The target is a colicin D immunity protein domain-containing protein from Streptomyces.

Target sequence: MNPRESLLKLIDVFLSGQDRSMQIVSQIEAVTIDYFLDSDVYEILSESVSLYRPGEGLPYMDEEEMAESLEEARRALVDDTGGSE

Starting nanobody, numbered sequentially along the chain: AVQLQASGGGFVQPGGSLRLSCAASGFTYNRQPMGWFRQAPGKEREFVSYIRYRRGRAYYEDSVKGRFTISRDNSKNTVYLQMNSLRAEDTATYYCAAQPVLGRIADQELYWGQGTQVTVSS

The two are predicted to dock like this:
Amino acid sequence: MNPRESLLKLIDVFLSGQDRSMQIVSQIEAVTIDYFLDSDVYEILSESVSLYRPGEGLPYMDEEEMAESLEEARRALVDDTGGSE
Amino acid sequence: AVQLQASGGGFVQPGGSLRLSCAASGFTYNRQPMGWFRQAPGKEREFVSYIRYRRGRAYYEDSVKGRFTISRDNSKNTVYLQMNSLRAEDTATYYCAAQPVLGRIADQELYWGQGTQVTVSS
Repeated sequence: MNPRESLLKLIDVFLSGQDRSMQIVSQIEAVTIDYFLDSDVYEILSESVSLYRPGEGLPYMDEEEMAESLEEARRALVDDTGGSE
Repeated sequence: AVQLQASGGGFVQPGGSLRLSCAASGFTYNRQPMGWFRQAPGKEREFVSYIRYRRGRAYYEDSVKGRFTISRDNSKNTVYLQMNSLRAEDTATYYCAAQPVLGRIADQELYWGQGTQVTVSS
């Protein structure tokens, strides 16, 4: 299994709207902890995956804030493989 | 062990200012969103202000907007609440709160510090 590909697939499940539950975000958290602690992906996601509770209000994140964080993480994952300038 | 050390409360006249501090320790990763709640006698604990770790986005309860400012110093793992233009209705015990980062989503309970008393009286 390629951890980068796994994480991209999970992010796309969320961003597409197929699954925006806390369970998909828990899987994203697990992959981030296991494989991305020393990367920009961790810095982007560590707070959002911990705060995501749709429907609960402040101080928690909703689907829209979570999607913003995942879009940023997705860009970081894609740029890391490209390396082009 | 997780500790949230709140300080800076006191007695002040209406229109005065106070600055609250809360230092966090014992978290595995020091990337917690943090904030403040307050509880006046006979009332439920209410949200005051919260600050995200990433990008430092701040949120305020409507009655304190423009008067209170939350900030953080990540090098000290400390959050501050600058309270200006204080009113009698701001009298309460102020509680620091933090949520662990990289915890399991199902374990996302807020951690609470000991309260610090703020009394605004003429």

Every structure and binding effect described here is a computational prediction, not a measurement.

In the first step, changing the binder's tyrosine 53 to asparagine keeps predicted binding about steady. This CDR2 residue hydrogen-bonds to the target's Glu47 through its backbone, which asparagine does too. The starting design remains the running best.

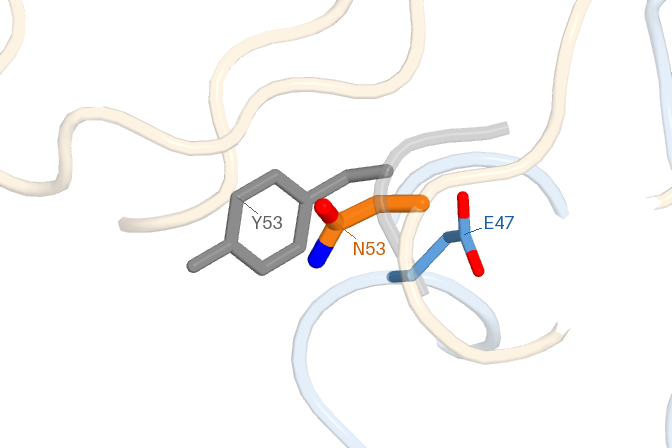
Tyrosine 53 to asparagine beside target Glu47, with the old side chain in gray, the new one in orange and the target's residues in blue. The close-ups each come from a single predicted structure, whose polar contacts are dashed; the text counts only contacts that most of the models share.

Following the substitution of leucine 110 to glutamate in CDR3, the modelled complex is about equally stable. Leucine has no consistent target contact, and glutamate only grazes the target's Tyr60. Elsewhere, binder Arg57 loses its salt bridge to target Glu65. The substitution is not kept.

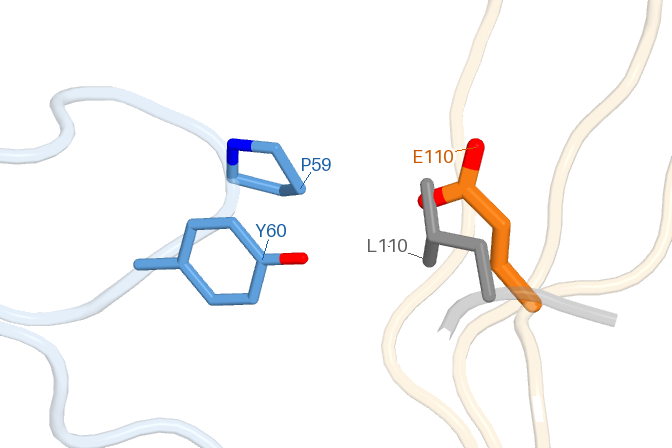
Leucine 110 to glutamate, with target Pro59 and Tyr60.

Let's talk about valine 101 to methionine in CDR3. It makes little difference to predicted binding. Valine rests against the target's helical Ser46 and Glu47, while the longer methionine keeps only Ser46. New contacts, from binder Phe47 to target Pro59 and from the binder's Gln108 backbone to target Arg53, may offset that loss. Valine stays.

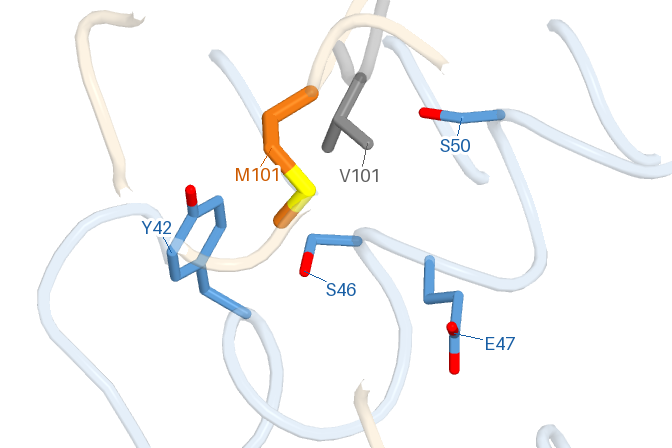
Valine 101 to methionine, with target Tyr42, Ser46, Glu47 and Ser50.

Here glycine 103 to valine in CDR3 leaves computed binding about level. Glycine skims the target's Glu29, and valine brushes Ile33 and Tyr42 instead, probably burying too little of its hydrophobic surface to matter. The running best is unchanged.

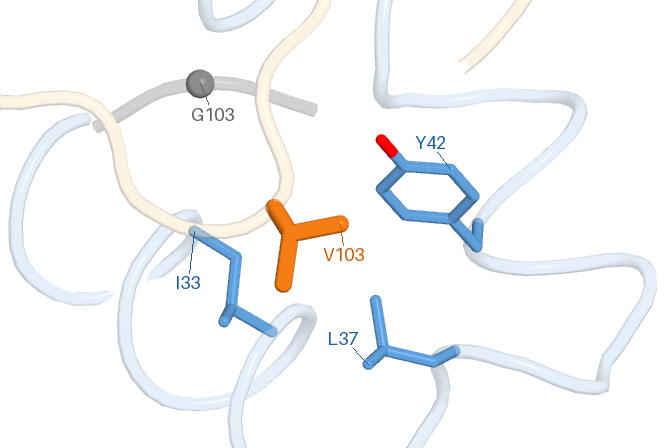
Glycine 103 to valine, with the old binder laid onto the new pose, near target Ile33, Leu37 and Tyr42.

Following arginine 31 to asparagine in CDR1, the complex is predicted to be about as stable as before. Arginine lies against the target's Glu43 and forms a salt bridge with it, whereas the short, neutral asparagine just reaches Ser46. That charge pair therefore seems dispensable, though with no gain from the swap, arginine stays.

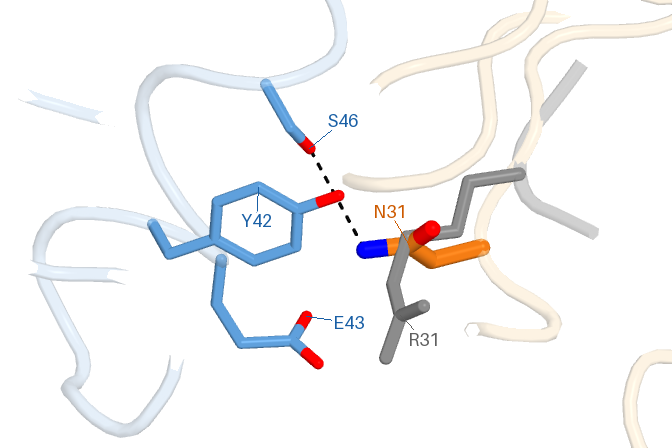
Arginine 31 to asparagine, with target Tyr42, Glu43 and Ser46.

Consider tyrosine 59 to tryptophan in CDR2. Predicted binding hardly moves. Both rings sit against the target's Leu58, but only tyrosine hydrogen-bonds to Glu65, which suggests that this bond is not essential. Tyrosine is retained.

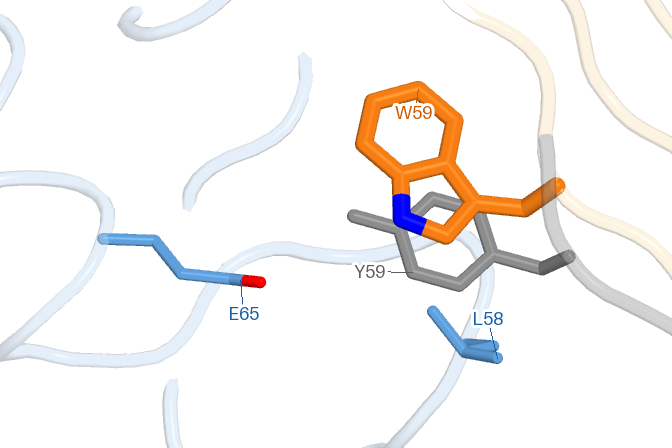
Tyrosine 59 to tryptophan, with target Leu58 and Glu65.

Here glycine 103 to asparagine in CDR3 keeps expected binding steady. Like glycine, asparagine makes only glancing contact with the target's Glu29. Neither a polar nor a hydrophobic replacement has helped, plausibly because the position lies at the rim of the interface, and glycine remains.

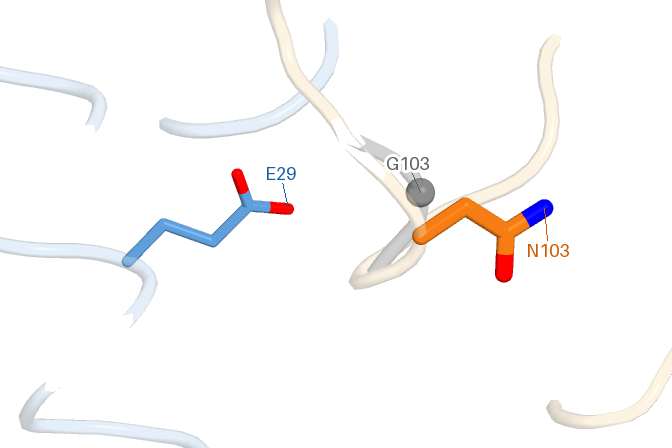
Glycine 103 to asparagine, with target Glu29.

Following valine 101 to isoleucine together with leucine 110 to methionine, both in CDR3, the modelled complex is about equally stable. Isoleucine keeps valine's contact with the target's Ser46 but gives up Glu47. Methionine brushes the target's Pro59 and Tyr60, where leucine has no lasting contact. Neither substitution is carried forward.

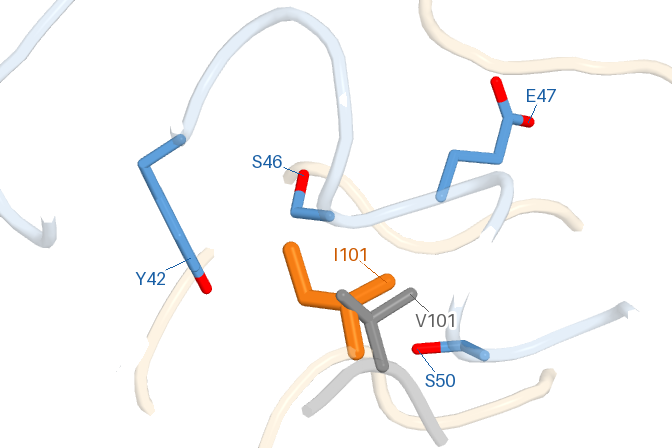
Valine 101 to isoleucine, with target Tyr42, Ser46, Glu47 and Ser50.

Let's talk about arginine 57 to glutamate in CDR2, paired with leucine 110 to valine in CDR3. Together they leave predicted binding much the same. The charge reversal removes a salt bridge to the target's Glu65, and valine only grazes target Tyr60. Binder Arg52 also loses its hydrogen bond to the backbone of target Pro59, while binder Phe47 gains contact with that proline. Neither lost bond appears critical, and the starting design is still the running best.

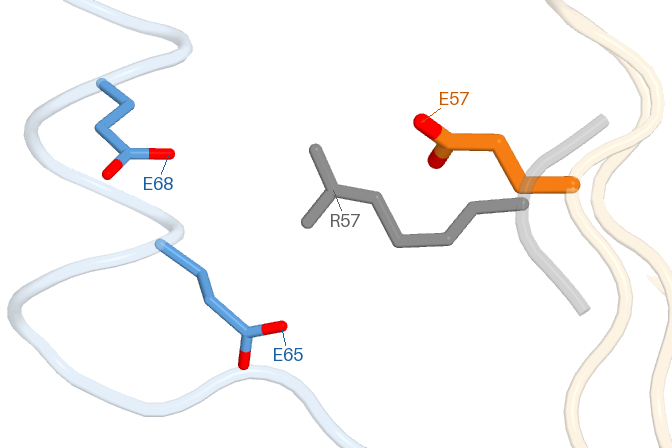
Arginine 57 to glutamate, with target Glu65 and Glu68.

Here glutamine 108 to glycine in CDR3 raises predicted binding. Glutamine leans on the target's Ser50 and hydrogen-bonds to the backbone of Val49 and Ser50, while glycine only lightly touches Ser50, Arg53 and Tyr60. The salt bridge from binder Arg57 to target Glu65 also disappears. These contacts do not explain the gain, although glycine's flexibility might let the loop settle more comfortably. This design becomes the running best.

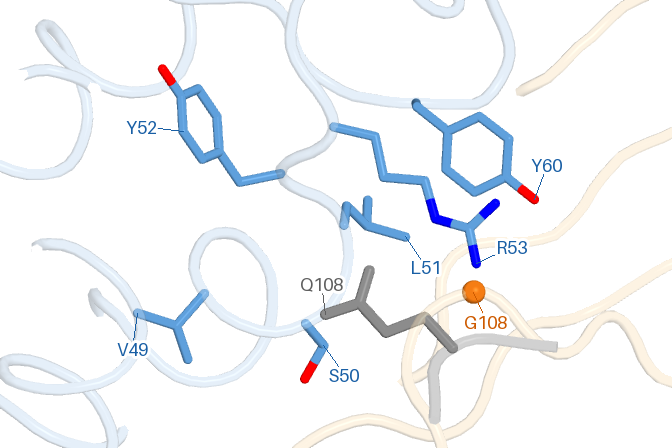
Glutamine 108 to glycine, with target residues including Val49, Ser50, Arg53 and Tyr60.

Following tyrosine 50 to aspartate in CDR2, the complex is predicted to be more stable. The large ring and the small acid both lie against Pro59 in a target loop, and binder Arg52 loses its contact with target Met61. The contacts offer no clear reason for the improvement. Asp50 joins Gly108 in the running best.

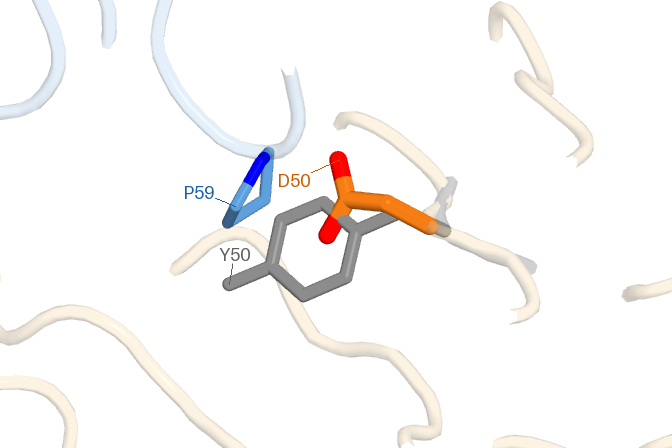
Tyrosine 50 to aspartate, with target Pro59.

Now take tyrosine 53 to tryptophan in CDR2, along with glycine 108 to arginine in CDR3. The pair helps predicted binding. Tryptophan keeps the backbone hydrogen bond to the target's Glu47 and lays its broader side chain against Glu43. In the running best, the binder's Gly108 backbone by now hydrogen-bonds to target Arg53 and Tyr60. Arginine keeps the bond to Arg53, restores glutamine's former contacts with target Val49 and Ser50, and adds a salt bridge to target Glu29. Binder Arg104 also pairs with target Asp34. Added packing and positive charge plausibly suit this acidic surface, but neither substitution can be credited alone. Both are carried forward.

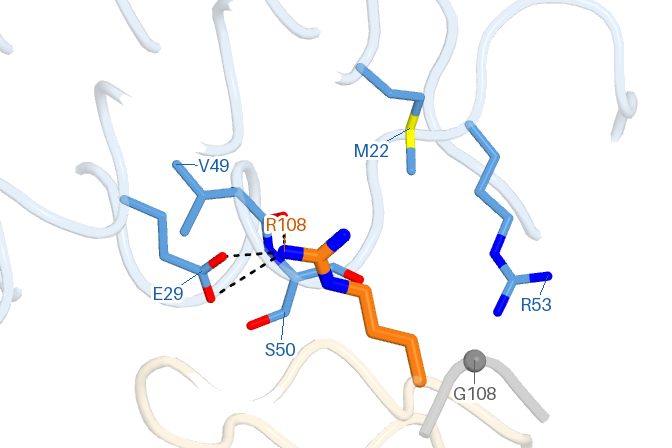
Glycine 108 to arginine, with target Met22, Glu29, Val49, Ser50 and Arg53.

Here aspartate 50 to phenylalanine in CDR2 keeps computed binding about steady. Either side chain meets the target's Pro59. Binder Arg52 regains target Met61, while binder Arg108 loses its hold on target Ser50. Since an aromatic ring does about as well as aspartate, the earlier gain is unlikely to reflect a simple need for negative charge or small size. Aspartate stays.

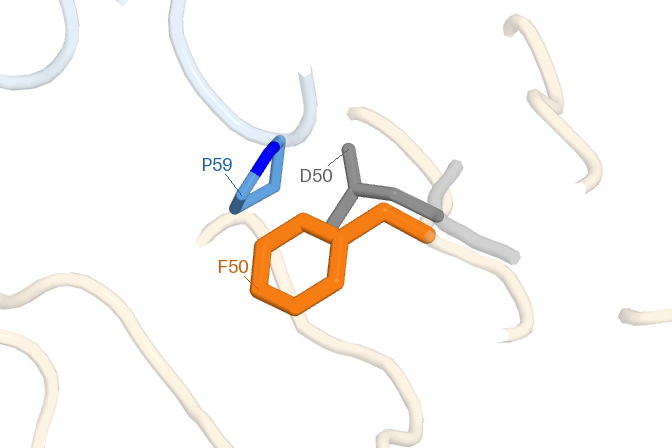
Aspartate 50 to phenylalanine, with target Pro59.

Following arginine 52 to lysine in CDR2, the modelled complex is far less stable. Lysine still lies against the target's Glu47 and Leu51, still hydrogen-bonds to the Pro59 backbone, and even adds contact with Met61. However, the salt bridge to target Glu65 is gone, and binder Asp50 comes away from Pro59. Positive charge alone seems insufficient: arginine's longer reach and flat guanidinium group are probably needed to engage Glu65 from this position. The substitution is dropped.

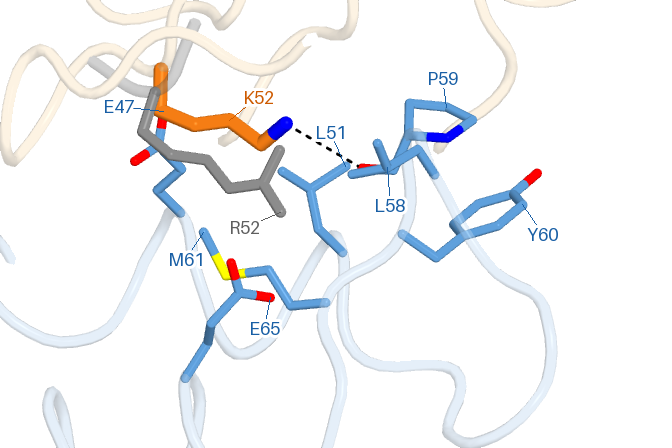
Arginine 52 to lysine, with target residues including Glu47, Leu51, Pro59, Met61 and Glu65.

Let's talk about isoleucine 105 to aspartate in CDR3. It leaves predicted binding essentially unchanged. Isoleucine touches the target's Ser26 in the starting design but has no consistent contact in the running best, and aspartate finds none either. That likely explains why so different a side chain is tolerated. Isoleucine is retained.

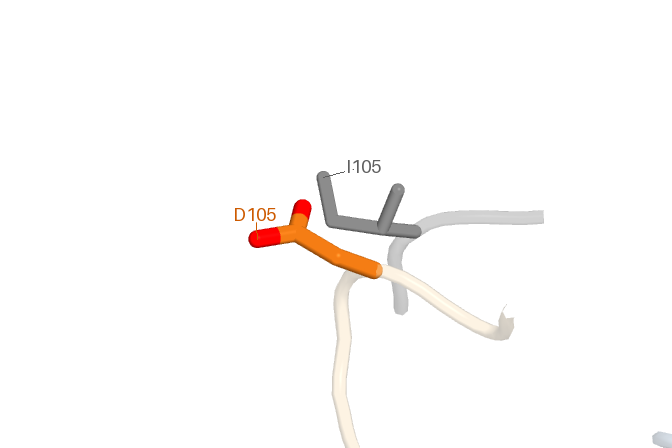
Isoleucine 105 to aspartate, with no target residue close enough to be drawn.

Here arginine 52 to glutamine in CDR2, combined with arginine 104 to glycine in CDR3, sharply lowers predicted binding. Glutamine still meets the target's Glu47, but loses Leu51 and the Pro59 backbone, and offers Glu65 a neutral hydrogen bond in place of a salt bridge. Glycine gives up arginine's packing against target Ile33 and its salt bridge to Asp34, merely skimming Glu29. Binder Asp50 and Arg108 also let go of target Pro59 and Ser50, respectively. The lysine result makes position 52 a likely contributor, but this step cannot separate the two substitutions. Neither is kept.

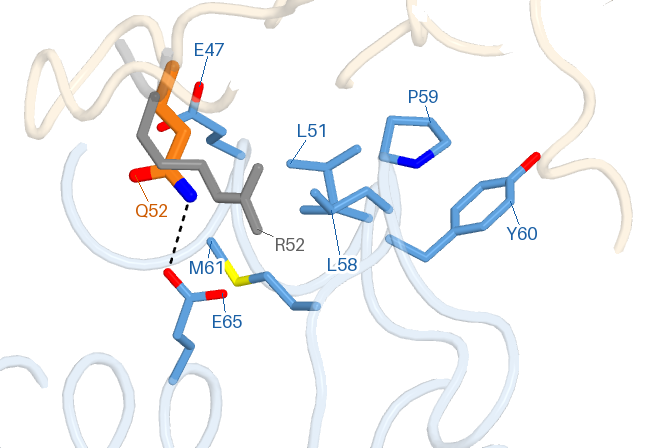
Arginine 52 to glutamine, with target residues including Glu47, Leu51, Pro59 and Glu65.

The best design overall carries tyrosine 50 to aspartate, tyrosine 53 to tryptophan and glutamine 108 to arginine, the last reached by way of glycine. It is predicted to bind far better than the start, and its modelled interface is moderately confident.

Final sequence: AVQLQASGGGFVQPGGSLRLSCAASGFTYNRQPMGWFRQAPGKEREFVSDIRWRRGRAYYEDSVKGRFTISRDNSKNTVYLQMNSLRAEDTATYYCAAQPVLGRIADRELYWGQGTQVTVSS

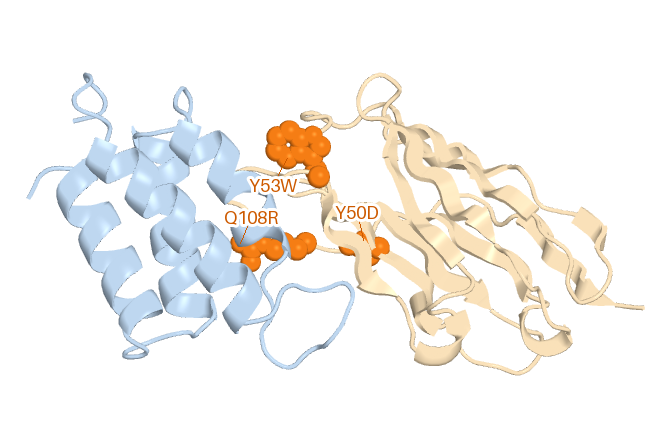
The whole final complex, with the target in pale blue, the binder in pale orange and the side chains that differ from the start as orange spheres.

Against this target, the predictions favor a binder that sets arginines at the right places along the acidic helices. The clearest case is binder Arg52, which lies across the target's Glu47 and Leu51 and pairs with Glu65. Binder Arg54, Arg55 and Arg104 add salt bridges around the target's Glu68, Glu72 and Asp34, though none is tested alone. The predictions also favor tryptophan at binder position 53, against target Glu43, together with arginine at 108, which reaches target Glu29 and the backbone of Val49 and Ser50.

The target's Leu58 and Pro59 loop is covered largely by the binder's aromatic Phe37, Phe47 and Tyr59. Beside them, position 50 does better with aspartate than tyrosine and, in a later design, about equally well with phenylalanine. The substitutions tried at binder positions 31, 57, 59, 101, 103, 105 and 110 make little predicted difference, even when they remove a salt bridge. What the predictions argue against is replacing Arg52, even with lysine, and Arg104 is best kept until its own contribution is known.